The target is a DUF4177 domain-containing protein from Sphingomonadales.

Target sequence: MSAGKEFLAWDYHFASEGHSVPSPEFLRTKLTEFYEQGWSLVSAVPYTERGQEGFTTGIMHYLDRVIRP

Starting nanobody, numbered sequentially rather than by an antibody scheme: QVQLQQSGGGLVQAGGSLRLSCAASGRTFKTGQVGWFRQAPGKEREFVGGINLDLNAWTYADSVRGRFTISRDDAKATVYLQMNSLKPEDTAVYYCATNDLTSVDYYPEDFEIWGQGTQVTVSS

Computed backbone of the complex, before any changes:
């Protein structure tokens, strides 16, 4: 019996919060909350917003989850 | 009290695209969830995708992953559902709904405010 899946894309744009690097505690807290809700991290991709070349400004997280019928 | 006005549906051939709109009146979309659901004739309502406005997070059902994209325009208090690569199986009435929760779970019973529905028909 095949269960369905869901996708989650979470944009953590830490530069917009005035931070030059991501908060490890915030990341740990949020990823733990997602894990407890059944989400698995598939990929985390750092990105640079346009105009900020040379700096990482955020991390896009892609997660999936098997949902029960 | 927010009200939701939907627009943008219609008839399109398979492989085509449509963009649905879900506009809030009376206040802006800054917090909470906006979910998109659909119901085909003779079927139960199913989740399509949603956005958590607080967390800046998007959730999509596997059946639409890679084909549908949700975006927001805060100045117009509007959330869009861009539907690409449409298939006949996407034919349904599409509803947007909103609540004040900060969840990435989209259970219909958690949504208090619903749009009126927009018909999307995809011909083969």
């Amino acid at each position: 019996m095949s269960a369905g899946k869901e996708f989650l894309a979470w944009d953590y744009h830490f530069a917009s919060e005035g931070h030059s690097v991501p908060s490890p505690e915030f990341l740990r807290t949020k990823l733990t909350e997602f894990y407890e809700q059944g989400w698995s991290l598939v990929s985390a991709v750092p990105y640079t917003e346009r105009g900020q070349e040379g700096f990482t400004t955020g991390i896009m997280h892609y997660l999936d989850r098997v949902i029960r019928p | 009290q927010v009200q939701l006005q939907q627009s943008g549906g219609g008839l399109v051939q398979a492989g085509g695209s449509l963009r649905l709109s879900c506009a809030a009146s009376g206040r802006t979309f800054k917090t909470g969830q906006v979910g998109w659901f659909r119901q085909a004739p003779g079927k139960e309502r199913e989740f399509v995708g949603g956005i958590n406005l607080d967390l800046n997070a998007w959730t999509y059902a596997d059946s639409v992953r890679g084909r549908f994209t949700i975006s927001r325009d805060d100045a117009k208090a509007t959330v869009y559902l861009q539907m690409n690569s449409l298939k006949p199986e996407d034919t349904a009435v599409y509803y947007c709904a909103t609540n004040d929760l900060t969840s990435v779970d989209y259970y219909p019973e958690d949504f208090e405010i619903w749009g009126q529905g927009t018909q999307v028909t995809v011909s083969s």

Every structure and outcome here is computed; none comes from a measurement.

## Positions 52 and 58

What happens with serine in place of Asn52 and phenylalanine in place of Trp58, both in the binder's CDR2? Predicted affinity rises, and this variant becomes the template for further changes. Phe58 keeps the backbone hydrogen bond to target Ala9 but loses tryptophan's packing against Ala9 and Asp11. Position 52 makes no lasting contact either way, so the contacts leave the gain unexplained.

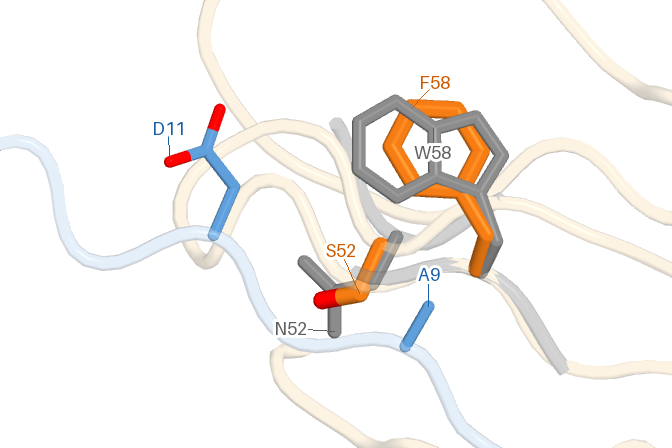
Phenylalanine in place of Trp58 and serine in place of Asn52, with old side chains gray, new ones orange, and target Ala9 and Asp11 blue. The close-ups each come from a single predicted structure, whose polar contacts are dashed; only those that persist from model to model count as bonds in the text.

## Position 56

Does lysine in place of Asn56 suit this CDR2? The variant is predicted to bind more weakly and is set aside. Asn56 holds target Asp11 through backbone and side-chain hydrogen bonds. Losing the latter may matter, but the lysine variant cannot be placed reliably.

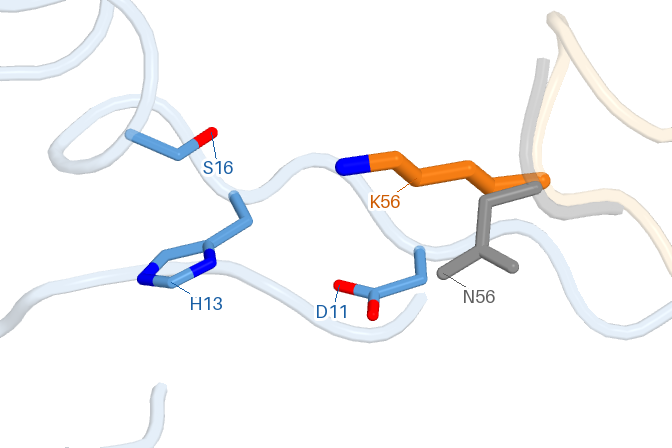
Lysine in place of Asn56, with target Asp11, His13 and Ser16.

## Position 59

What about valine in place of Thr59, further along CDR2? The change is computed to be favorable and is kept. Both residues touch target Glu6 and Trp39, but valine also reaches Leu8, suggesting that a methyl suits this largely nonpolar patch better than a hydroxyl. Meanwhile, binder Phe47 meets target Glu6, and binder Val104 leaves Leu8.

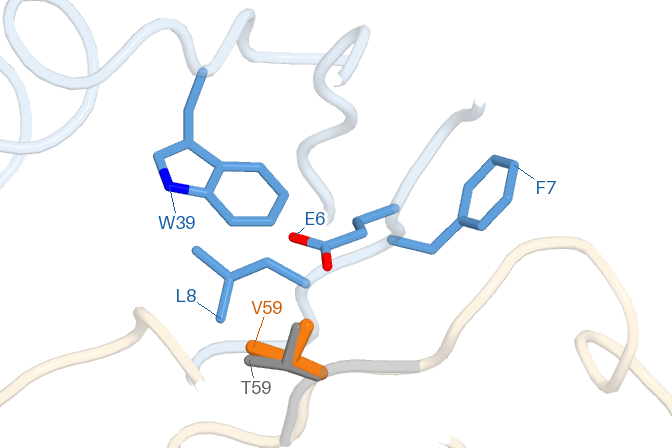
Valine in place of Thr59, with target Glu6, Leu8 and Trp39.

## Positions 58, 59 and 100

How do tryptophan in place of Phe58, threonine in place of Val59 and glutamate in place of CDR3's Asp100 fare together? They are inferior by the score, so the template stands. Trp58 again lies against target Ala9 and Asp11, but Thr59 gives up target Leu8 and the accompanying shifts reverse. Position 100 stays out of contact, making valine's loss a plausible, unproven cause.

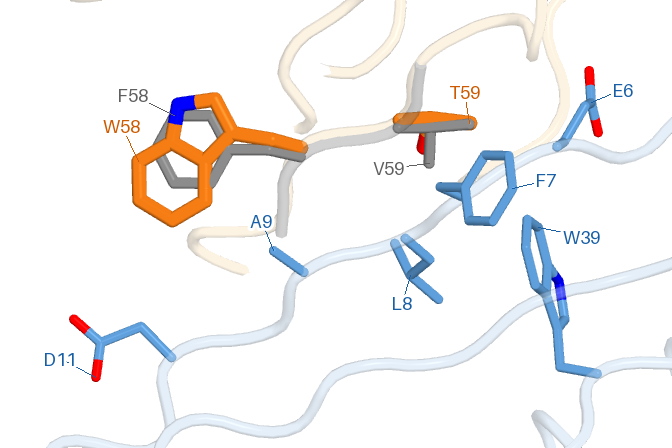
Threonine in place of Val59 and tryptophan in place of Phe58, with target Leu8, Ala9, Asp11 and Trp39.

## Positions 58 and 59

What follows from tyrosine in place of Phe58 and isoleucine in place of Val59? Predicted affinity falls sharply, and neither is kept. The template's residues bond to target Ala9 and fit against Glu6, Leu8 and Trp39, whereas the variant has no dependable structure. Either enlarged side chain could be responsible.

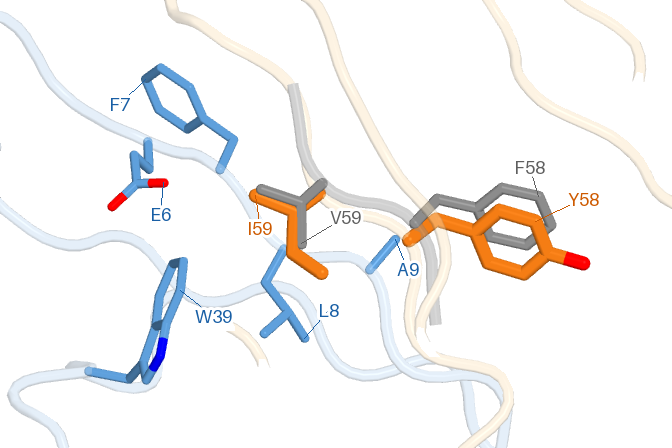
Isoleucine in place of Val59 and tyrosine in place of Phe58, with target Glu6, Leu8, Ala9 and Trp39.

## Position 58

And tyrosine in place of Phe58 alone? Predicted affinity hardly moves, so phenylalanine stays. Tyrosine preserves the backbone bond to target Ala9. This points to isoleucine in the previous variant, perhaps because its extra carbon crowds the patch that valine fits.

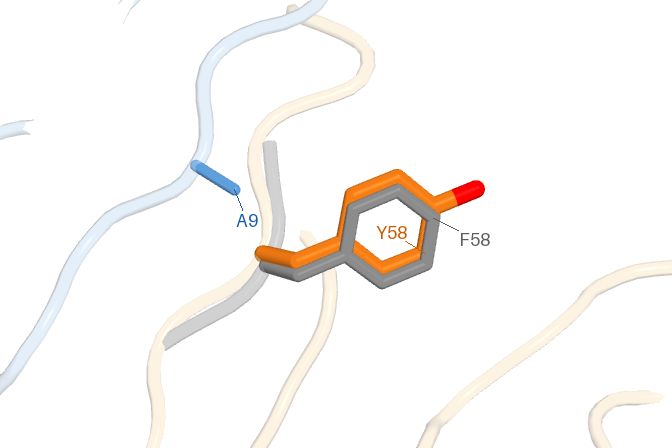
Tyrosine in place of Phe58, with target Ala9.

## Positions 56 and 58

What if lysine in place of Asn56 comes with tryptophan in place of Phe58? The pair is predicted to bind more tightly and becomes the template. Lys56 retains only the backbone bond to target Asp11, while Trp58 adds packing against Ala9 to its own backbone bond. Each change appeared earlier in an unfavorable variant, so their effects seem to depend on their neighbors, now including Val59.

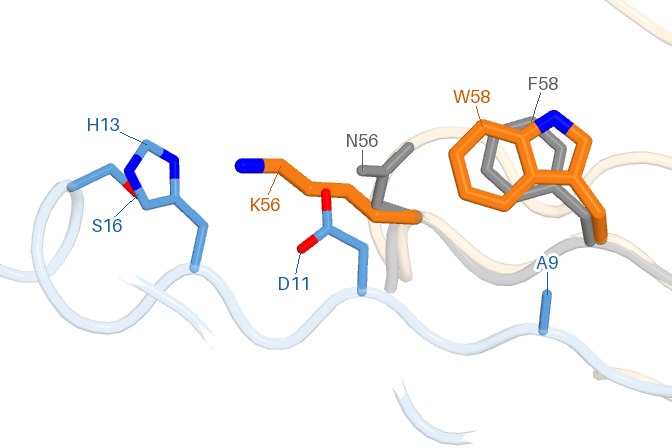
Lysine in place of Asn56 and tryptophan in place of Phe58, with target Ala9, Asp11 and His13.

## Positions 58 and 59 again

Where do tyrosine in place of Trp58 and proline in place of Val59 lead? This variant is expected to be a much weaker binder and is dropped. Its placement is too uncertain to show whether the contacts with target Ala9, Glu6, Leu8 and Trp39 survive. Tyrosine was tolerated before, so suspicion falls on proline, whose ring restricts the backbone and could distort its pairing with the target strand.

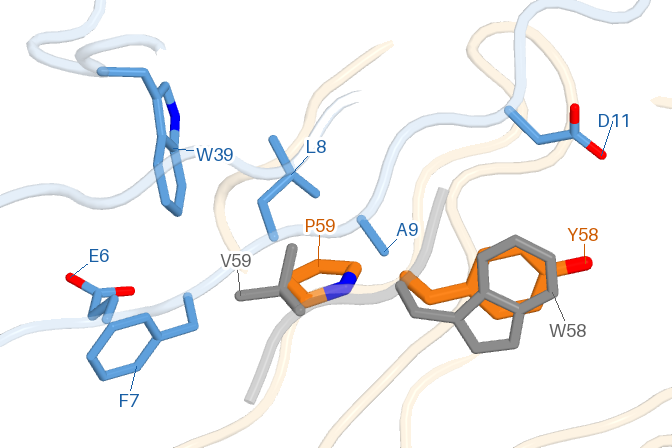
Tyrosine in place of Trp58 and proline in place of Val59, with target Glu6, Leu8, Ala9 and Trp39.

## Position 58 again

How does leucine in place of Trp58 compare? It is computed to be strongly unfavorable, and tryptophan stays. Trp58 bonds to and rests against target Ala9; with leucine, no reliable arrangement emerges. Since phenylalanine and tyrosine can also serve here, a flat aromatic ring appears important.

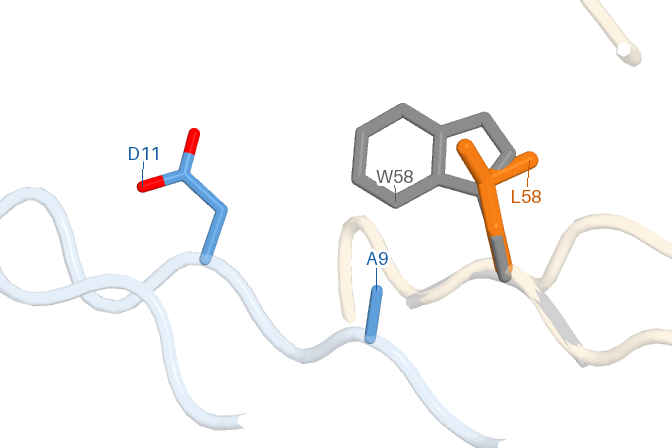
Leucine in place of Trp58, laid onto the template's pose, with target Ala9 and Asp11.

## Position 111

Does methionine in place of Phe111, in CDR3, make a difference? The variant is about level by the score and is not adopted. Neither side chain steadily touches the target, which fits that result.

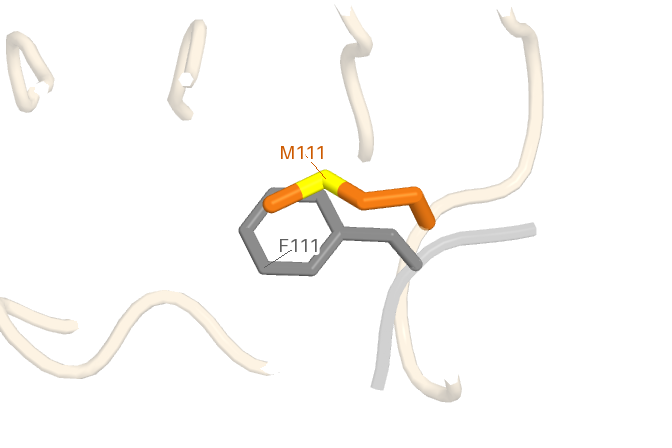
Methionine in place of Phe111, with no target residue close enough to draw.

## Positions 56, 57 and 59

What of arginine in place of Lys56, glycine in place of Ala57 and histidine in place of Val59? Predicted affinity falls steeply, and the template holds. The original residues contact target Asp11, Trp10 and the Leu8 patch, respectively, but the new complex is uncertain. Glycine may loosen the backbone, or histidine may fit poorly; no single change is isolated.

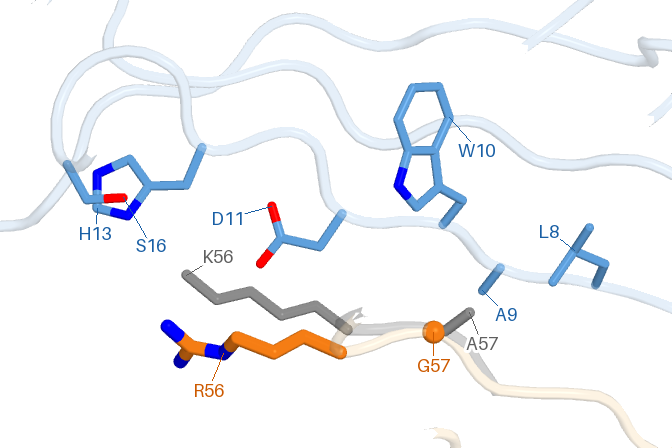
Arginine in place of Lys56 and glycine in place of Ala57, laid onto the template's pose, with target Trp10, Asp11 and His13.

## Position 53

What does phenylalanine in place of CDR2's Leu53 do? Predicted binding is about the same, so leucine remains. Neither residue engages the target, and binder Ala57 loses its contact with target Trp10 at no evident cost.

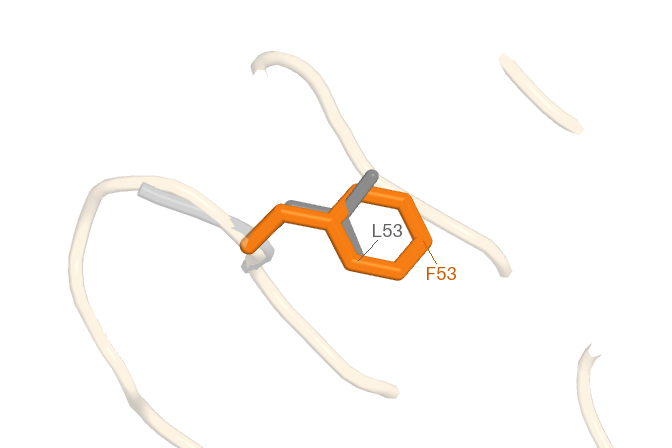
Phenylalanine in place of Leu53, with no target residue near enough to show.

## Positions 53 and 108

And if phenylalanine in place of Leu53 is joined by glutamate in place of CDR3's Pro108? Predicted affinity is again essentially unchanged, and neither is retained. Both positions lack a persistent target contact before and after.

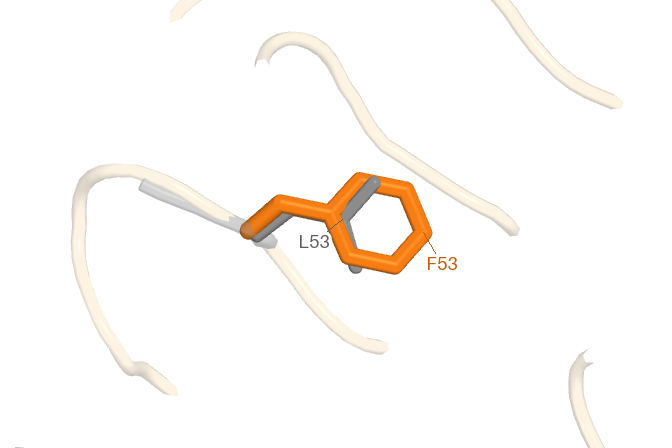
Phenylalanine in place of Leu53 in this paired variant, with no target residue within drawing range.

## Positions 56, 107 and 108

What comes of arginine in place of Lys56, arginine in place of Tyr107 and glutamate in place of Pro108? The variant is superior by the score and becomes the template. Arg56 keeps the backbone bond to target Asp11, adds a salt bridge to it, and lies against both Asp11 and His13. Its broad, positive guanidinium group suits a carboxylate and may explain the gain, although the CDR3 changes, which make no steady contact, could contribute indirectly.

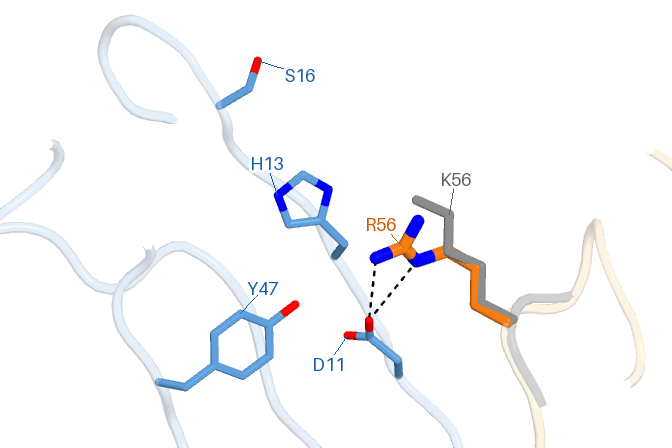
Arginine in place of Lys56, with target Asp11, His13, Ser16 and Tyr47.

## Position 55

How does CDR2 take lysine in place of Leu55? The variant is predicted to bind more weakly, so leucine stays. The backbone hydrogen bond to target Trp10 persists, but the new positive charge sits near Lys30 on a target helix, where repulsion is the likely cost.

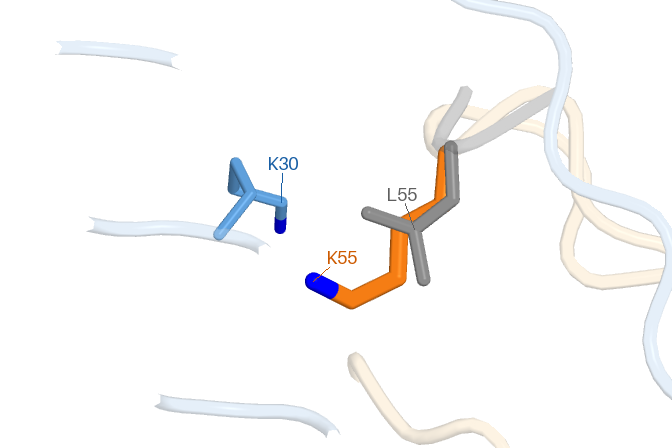
Lysine in place of Leu55, with target Lys30.

## Positions 56 and 59

What happens with tyrosine in place of Arg56 and isoleucine in place of Val59? The pair is far inferior by the score and is discarded. No trustworthy structure shows the new contacts, but tyrosine cannot replace the salt bridge to target Asp11. Isoleucine again accompanies a large drop, consistent with crowding near target Leu8 and Trp39.

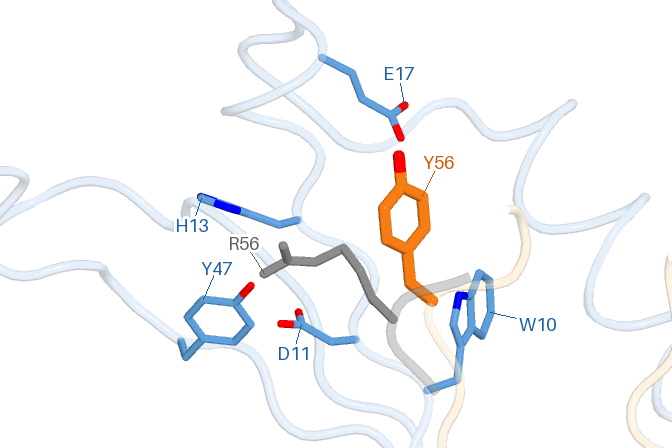
Tyrosine in place of Arg56, with target Trp10, Asp11 and His13.

## Positions 55 and 104

What about glutamate in place of Leu55 with threonine in place of CDR3's Val104? Predicted affinity stays about level, and the template is unchanged. Glu55 trades the backbone bond to target Trp10 for a salt bridge with Lys30, and binder Ala57 also loses Trp10. Thr104 keeps valine's packing against target Phe34 and Trp39, adding hydrogen bonds to Gln37 and Trp39 and a backbone one to target Arg65. The lost contacts, or the cost of stripping water from polar groups, may offset these additions.

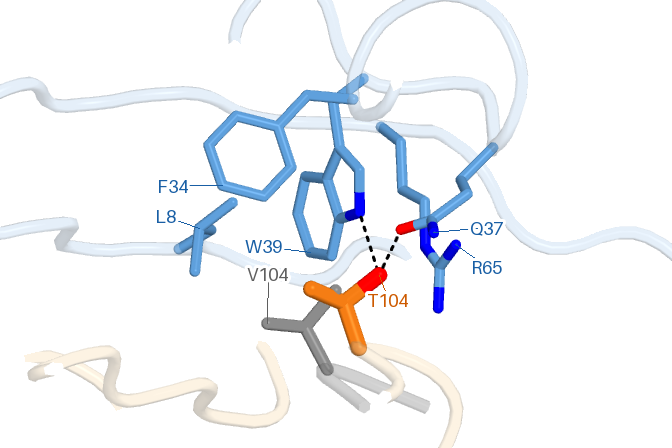
Threonine in place of Val104, with target Phe34, Gln37, Trp39 and Arg65.

## What the predictions favor

The best design carries Ser52, Arg56, Val59, Arg107 and Glu108, with the original Trp58 restored. It is predicted to bind far more tightly than the starting nanobody, through a confidently modelled interface.

Final sequence: QVQLQQSGGGLVQAGGSLRLSCAASGRTFKTGQVGWFRQAPGKEREFVGGISLDLRAWVYADSVRGRFTISRDDAKATVYLQMNSLKPEDTAVYYCATNDLTSVDYREEDFEIWGQGTQVTVSS

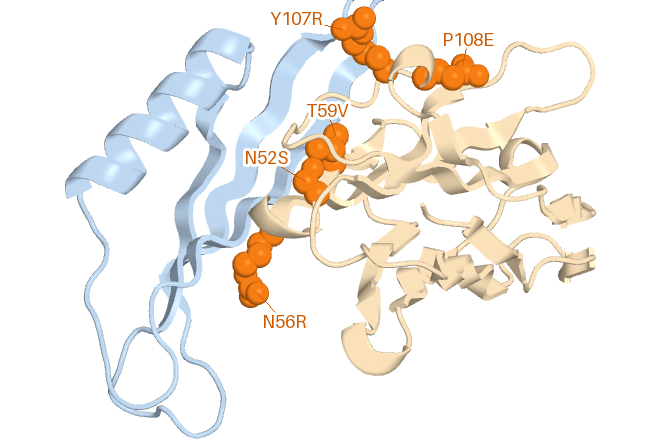
The final complex, with the target pale blue, the binder pale orange and side chains that differ from the start as orange spheres.

The predictions favor a binder that pairs along the target's strand: binder residues 56, 58, 60 and 62 bond backbone to backbone with target Asp11, Ala9, Phe7 and Lys5. Along this stretch, they favor arginine at 56 to meet Asp11, an aromatic ring at 58, and compact, nonpolar valine at 59. In CDR3, Val104 covers target Phe34 and Trp39, while Asp105, never varied, forms a salt bridge with target Arg65.

They disfavor lysine at 55, near target Lys30, and leucine at 58. Isoleucine, proline and histidine at 59 also look risky, though each appears only alongside other changes. Changes confined to positions outside the interface make little predicted difference, and extra polar contacts do not necessarily raise predicted affinity.